Biochemist: The target is a VOC domain-containing protein from the Terrabacteria group: MTIDLFAGIAVREIGAAKAWYERFLGGPPAFLPNDEEAVWEIAEHRYVYIIEAPERAGHAVNTVFLEDLDPVIDGISARGIEPVERETYDNGVRKVTYNDPDGNEFGYGGGPAT

The starting design is a 72-residue minibinder: SEKSYLFFENEGKLMRLEVSELDEKEIRVLLQVFKNGEWITEKEYIFPKSGRIYIIDLPGGRIVFFRVIFKN

Here is the predicted structure of the unmutated complex.
Amino acid sequence: MTIDLFAGIAVREIGAAKAWYERFLGGPPAFLPNDEEAVWEIAEHRYVYIIEAPERAGHAVNTVFLEDLDPVIDGISARGIEPVERETYDNGVRKVTYNDPDGNEFGYGGGPAT
Amino acid sequence: SEKSYLFFENEGKLMRLEVSELDEKEIRVLLQVFKNGEWITEKEYIFPKSGRIYIIDLPGGRIVFFRVIFKN
Repeated sequence: MTIDLFAGIAVREIGAAKAWYERFLGGPPAFLPNDEEAVWEIAEHRYVYIIEAPERAGHAVNTVFLEDLDPVIDGISARGIEPVERETYDNGVRKVTYNDPDGNEFGYGGGPAT
Repeated sequence: SEKSYLFFENEGKLMRLEVSELDEKEIRVLLQVFKNGEWITEKEYIFPKSGRIYIIDLPGGRIVFFRVIFKN
């Protein structure tokens, strides 16, 4: 048995949020369950989705860990989005943090290249 | 049993939810923080296995919410 996890991100308005996440994640949603949601697959068995829920918007926190952050970060920058924070810890682990237009936090973390 | 993880940082701490099937009817969710090279459980939740949305409130007003789908 496998477990598929769908991490939720509440947004104020689905159309604008979908456009932003298409640019941020670098592609269209994998599917649209309804007019208020959009879903991306970010790894095998791992999904993120946005849902129009103004009362909950702007409070989500997510981090995706990758072995090599630079191609992803460079791609996001090329699409016109810059992080709000960059950190490098003493052990070489890096974390890069982005905020969507509603204030939801999405980060990428990863270790140094070997 | 199989486990799956959602990771996040909250108030400077690296954290995760460890999600697993407890049995036919229930899931187990562990809220864990990374300390001194180890994942330490701070809270355990037992929820009905239903395909509904699960919500975990974090200190400082952040939330993690998610759906779980089990596949054979």

Where do they meet?

Structural biologist: Binder strand 6 pairs with the target backbone at T2, D4, F6, G8, H59 and V61. Binder strand 1 pairs with target T63 and lies against target I3, L5, V61 and F65. Every structure and effect on binding here comes from computation, not experiment.

Biochemist: In strand 1, binder E9 bonds to target Y89 and K95. In strand 6, binder F65 rests on target G8, I9, A10, Y49 and I51. Is E9->D/F65->W a downgrade from the start?

Structural biologist: Yes, a large predicted downgrade. The mutant cannot be placed reliably on the target, so there are no contacts to explain the loss or single out either replacement.

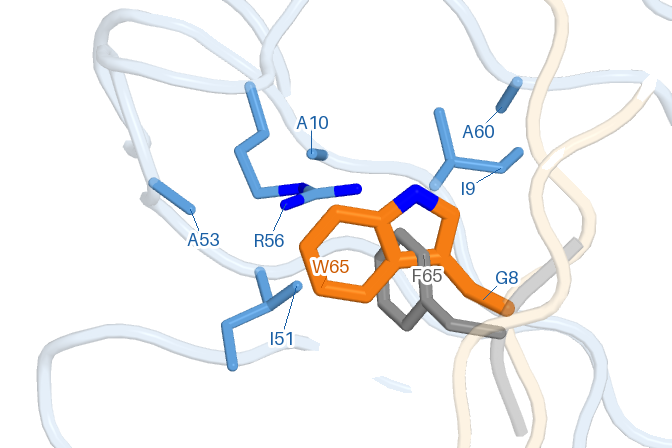
Binder F65->W is shown near target G8, I9, A10 and I51, with the old side chain gray, the new one orange and target residues blue. Only one of the repeated predictions is pictured each time, with dashes for its possible hydrogen bonds; the text goes by what most predictions agree on, which may be fewer bonds.

Biochemist: Binder K71, in strand 6, pairs with target T2 and salt-bridges target D4. Hypothetically, would K71->H make binding worse or better?

Structural biologist: Neither, as modelled. Histidine keeps the backbone pairing and hydrogen-bonds to target D4, suggesting the salt bridge is replaceable.

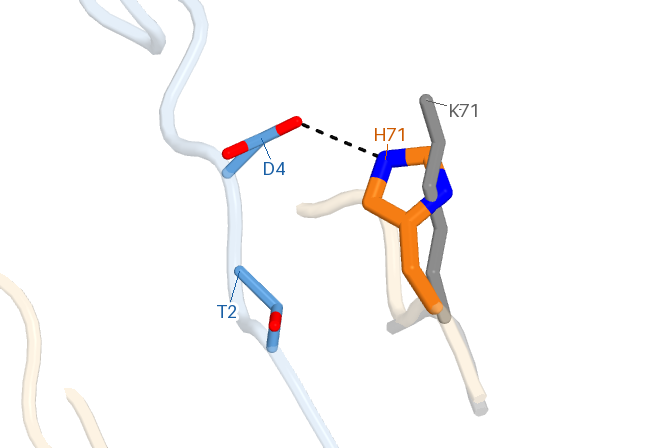
Binder K71->H is shown beside target T2 and D4.

Biochemist: Binder F7, in strand 1, pairs with target T63 and touches target F65. Does F7->Y make a better or worse binder?

Structural biologist: Predicted binding stays comparable. Tyrosine preserves both contacts, and its hydroxyl appears to add nothing.

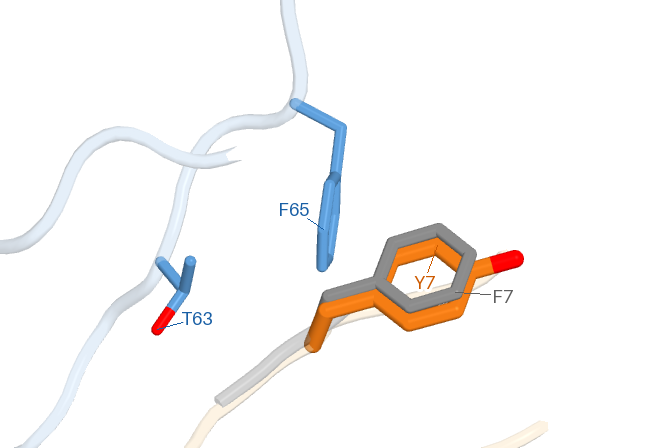
Binder F7->Y is shown beside target T63 and F65.

Biochemist: Binder E26, in strand 3, has no lasting target contact. Does E26->F bind more tightly or more loosely?

Structural biologist: More tightly, by prediction, making it the best design so far. Binder E2 now touches target I3, and binder S4 hydrogen-bonds to target R46. The phenylalanine itself makes no lasting contact, so the cause is unclear.

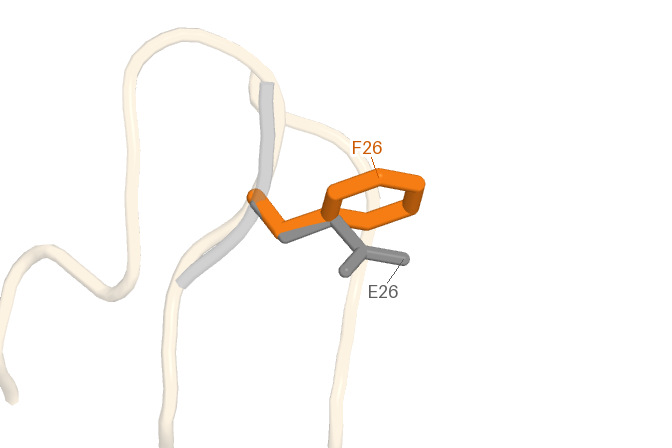
Binder E26->F is shown with no target residue close enough to draw.

Biochemist: Binder L6, in strand 1, sits against target L5 and A7. Should L6->Y count as a downgrade from that design?

Structural biologist: Yes, a severe computed downgrade. Tyrosine keeps those neighbors and adds hydrogen bonds to target N62 and the target V61 backbone. The contacts don't explain the drop, though a large, polar-tipped ring may fit poorly here.

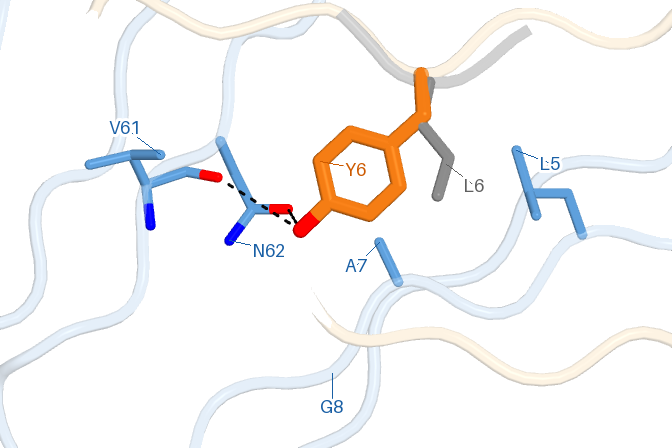
Binder L6->Y is shown among target L5, A7, V61 and N62.

Biochemist: Binder F65 covers the patch around target Y49 and I51, while binder K71 salt-bridges target D4. Would F65->E/K71->H make binding worse or better?

Structural biologist: Better, in the prediction, and both join E26->F in the best design so far. Glutamate gives up some packing but hydrogen-bonds to target Y49 and salt-bridges target R56. Histidine again bonds to target D4. Since K71->H alone changes little, glutamate's polar partnerships probably supply the gain.

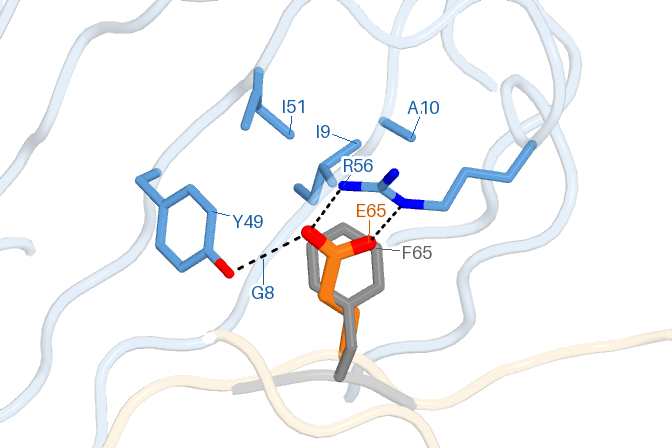
Binder F65->E is shown near target G8, Y49, I51 and R56.

Biochemist: Binder F7 leans on target F65, and binder loop residue I53 grazes target Y49, I51 and R56. Does F7->Y/I53->V give a better or worse binder?

Structural biologist: Neither; it is predicted to be comparable. Tyrosine keeps the same contacts, and valine brushes only target Y49. The lost contacts are probably too faint to matter.

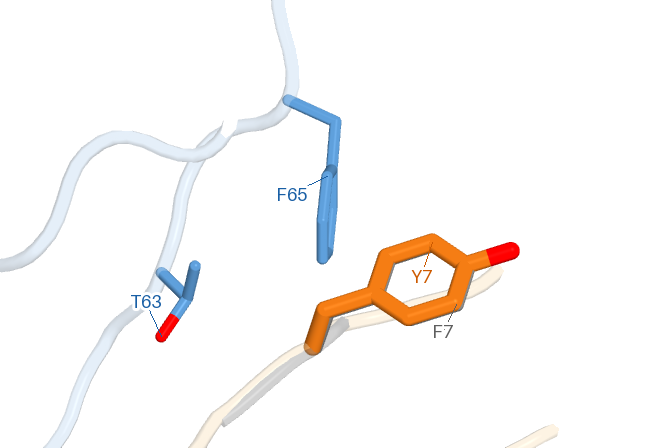
Binder F7->Y is drawn with target T63 and F65.

Biochemist: Binder S4, in strand 1, touches target I3 and L5. Binder R62, in strand 6, salt-bridges target E105 and bonds to the target backbone at G58 and G103. Does S4->F/R62->L bind more tightly or more loosely?

Structural biologist: It is expected to bind about as well. Phenylalanine touches only target I3. Leucine loses arginine's polar bonds but retains its packing against target H59 and V61, which may be the more important job.

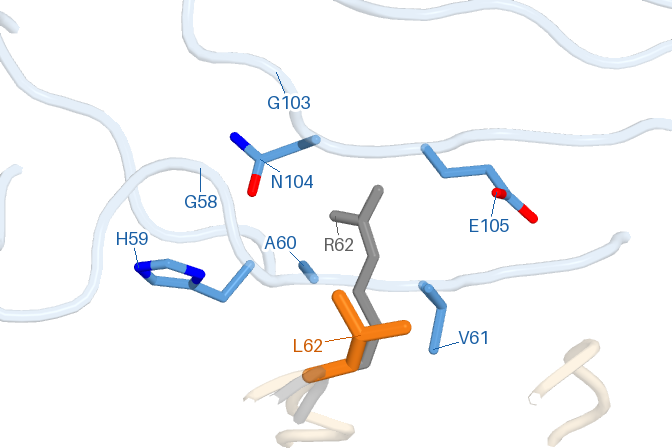
Binder R62->L is shown near target H59, V61 and E105.

Biochemist: Take F7->Y alone, where the binder meets target T63 and F65. Is it a downgrade from the best design so far?

Structural biologist: No, essentially a lateral move in the model. With contacts again unchanged, either aromatic ring seems adequate.

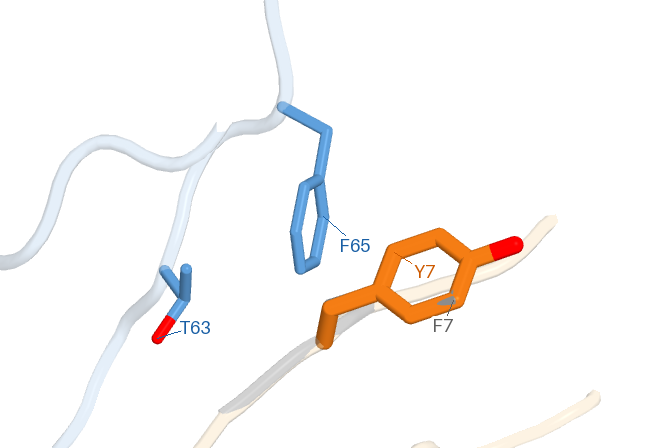
Binder F7->Y appears next to target T63 and F65.

Biochemist: Binder E9 salt-bridges target K95 but sits near the like-charged target E87. Binder I69, in strand 6, pairs with target D4 and rests on target F6. Would E9->K/I69->K make binding worse or better?

Structural biologist: Neither, by prediction. Binder K9 salt-bridges target E87 instead and still bonds to target Y89, plausibly an even trade. Binder K69 keeps isoleucine's contacts.

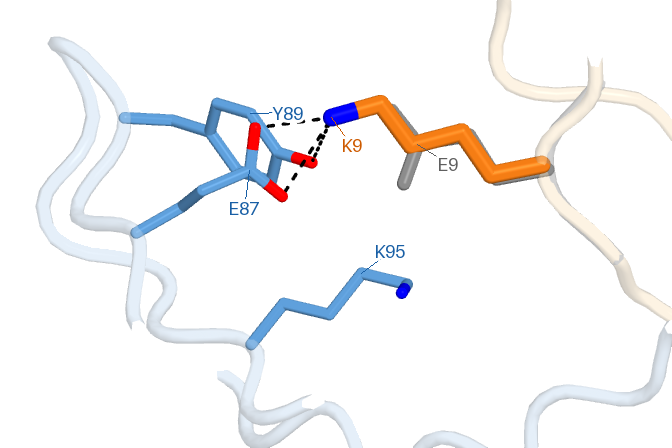
Binder E9->K is shown among target E87, Y89 and K95.

Biochemist: At that same spot against target F6, does I69->M make a better or worse binder?

Structural biologist: Computed binding stays comparable. Methionine also pairs with target D4 and lies on target F6, whose ring seems content with various aliphatic chains.

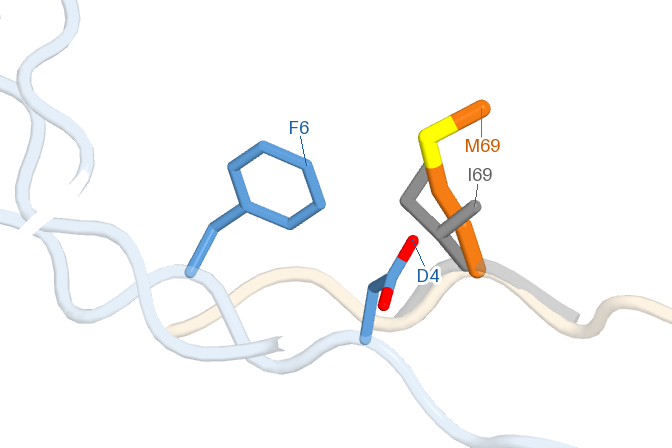
Binder I69->M is shown beside target D4 and F6.

Biochemist: Binder H71 nestles against target T2 and D4, hydrogen-bonding to both. Does H71->N bind more tightly or more loosely?

Structural biologist: About as well, as modelled. Asparagine loses the packing but keeps both bonds, which apparently suffice.

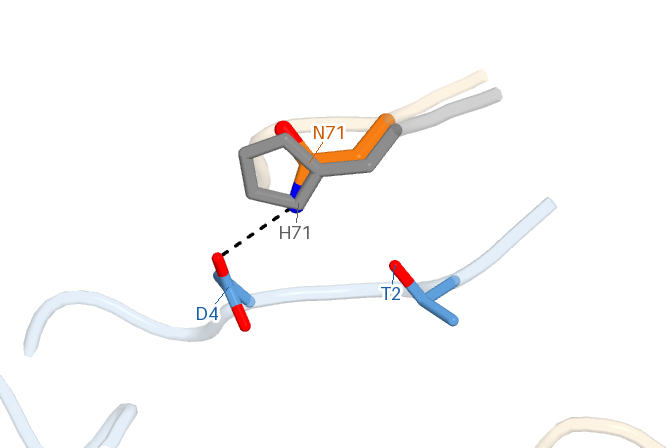
Binder H71->N is shown beside target T2 and D4.

Biochemist: Binder F8, in strand 1, rests on target V61. Is F8->K a downgrade?

Structural biologist: Yes, a large predicted one. Lysine hydrogen-bonds to target N62 and the target V61 backbone but no longer packs against that valine. Polar bonds probably cannot replace the hydrophobic cover.

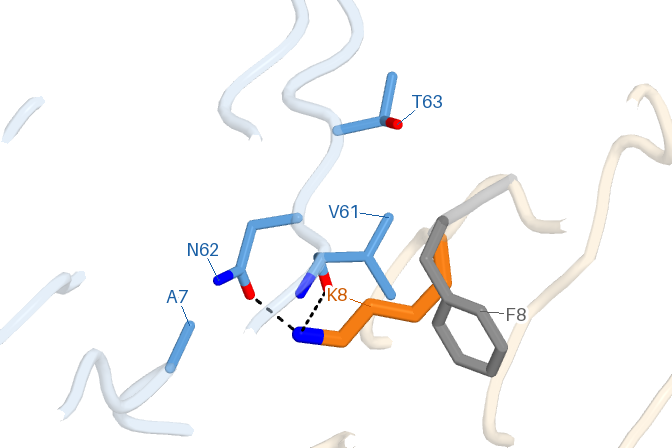
Binder F8->K is shown near target V61, N62 and T63.

Biochemist: Binder S20, in strand 2, grazes target I3, and binder E65 bonds to target Y49 and R56. Would S20->E/E65->L make binding worse or better?

Structural biologist: Worse, by computation. Binder E20 finds no lasting partner, and leucine holds only target G8. Binder S4, V19 and V68 also lose target L5. Glutamate's missing bonds at position 65 are a likely cause, though neither replacement is isolated.

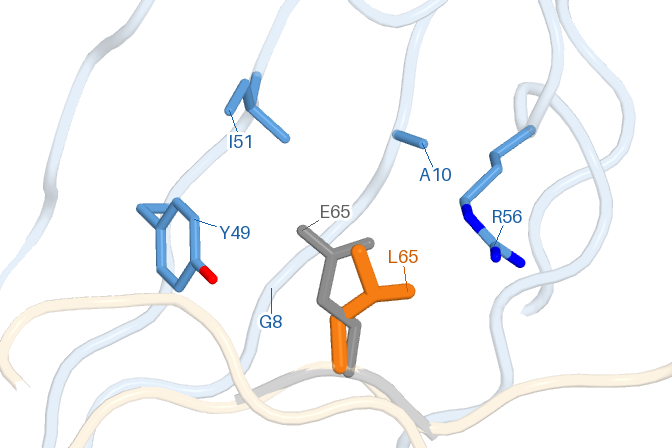
Binder E65->L is shown near target G8, Y49 and R56.

Biochemist: Binder E9 engages target Y89 and K95, while binder R62 lies along target H59, V61 and E105. Does E9->T/R62->N give a better or worse binder?

Structural biologist: A far worse one, in the prediction. Threonine only brushes target V61 and K95. Asparagine touches target V61 and bonds to the target H59 backbone. Both salt bridges vanish, as does binder F7's pairing with target T63. The shorter side chains may leave the binder poorly seated, but their effects cannot be separated.

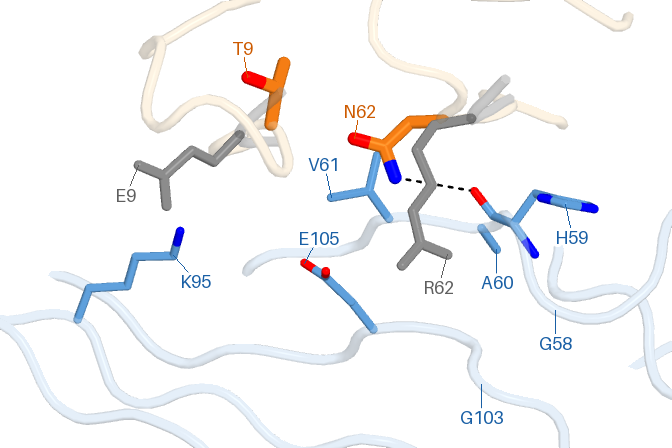
Binder E9->T/R62->N is shown with target H59, V61, K95 and E105.

Biochemist: Binder S4 touches target I3 and L5 and bonds to the target I3 backbone. Does S4->A bind more tightly or more loosely?

Structural biologist: More tightly, as modelled, so it joins the best design so far. Alanine drops the hydrogen bond but keeps both neighbors, while binder E2, L6 and R67 gain packing against target I3, A7 and F6, respectively. A small nonpolar group probably suits this hydrophobic spot.

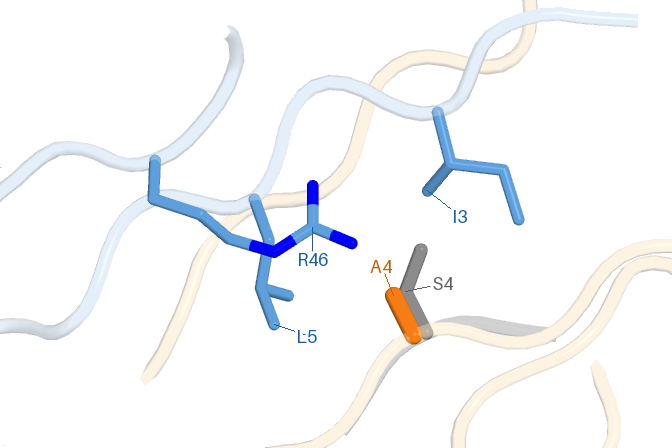
Binder S4->A is shown near target I3, L5 and R46.

Biochemist: Binder R67, in strand 6, lies against target F6 and Y49 and salt-bridges target E37. Is R67->M a downgrade?

Structural biologist: No, a predicted lateral move. Methionine keeps the packing and backbone pairing, so the salt bridge seems dispensable.

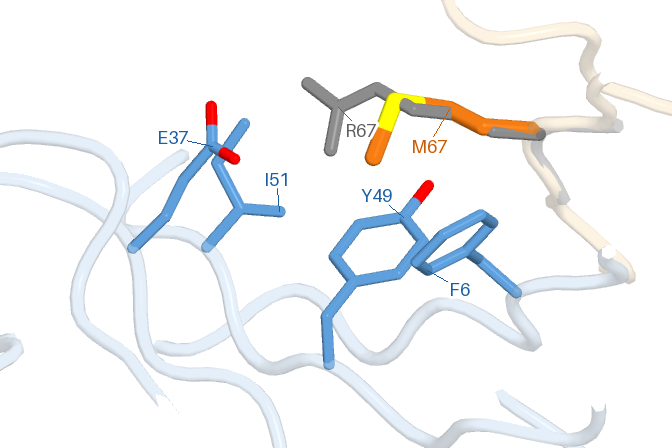
Binder R67->M is shown near target F6, E37 and Y49.

Biochemist: Which design is best overall?

Structural biologist: S4->A/E26->F/F65->E/K71->H, predicted to bind far better than the start: SEKAYLFFENEGKLMRLEVSELDEKFIRVLLQVFKNGEWITEKEYIFPKSGRIYIIDLPGGRIVEFRVIFHN

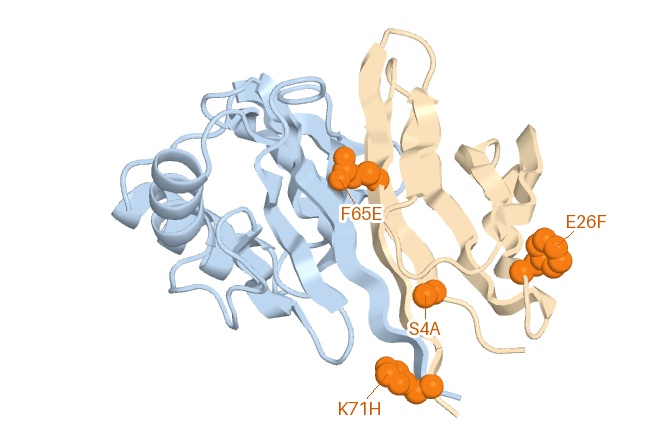
The final complex has the target pale blue, the binder pale orange and the side chains that differ from the start as orange spheres.

Biochemist: What does this target want from a binder?

Structural biologist: The predictions favor backbone pairing through binder positions 7, 63, 65, 67, 69 and 71, supported by hydrophobic packing from strand 1: alanine at 4, leucine at 6, an aromatic ring at 7 and phenylalanine at 8. They favor glutamate at 65, facing target Y49 and R56, and, for unclear reasons, phenylalanine at 26.

Binder positions 67 and 69 tolerate other chains that keep the packing, 71 accepts several polar partners for target D4, and 9 appears to take a long side chain of either charge. The predictions disfavor tyrosine at 6 and lysine at 8, despite their added hydrogen bonds. Judging only from paired replacements, they also caution against shortening 9, asparagine at 62, and tryptophan or leucine at 65.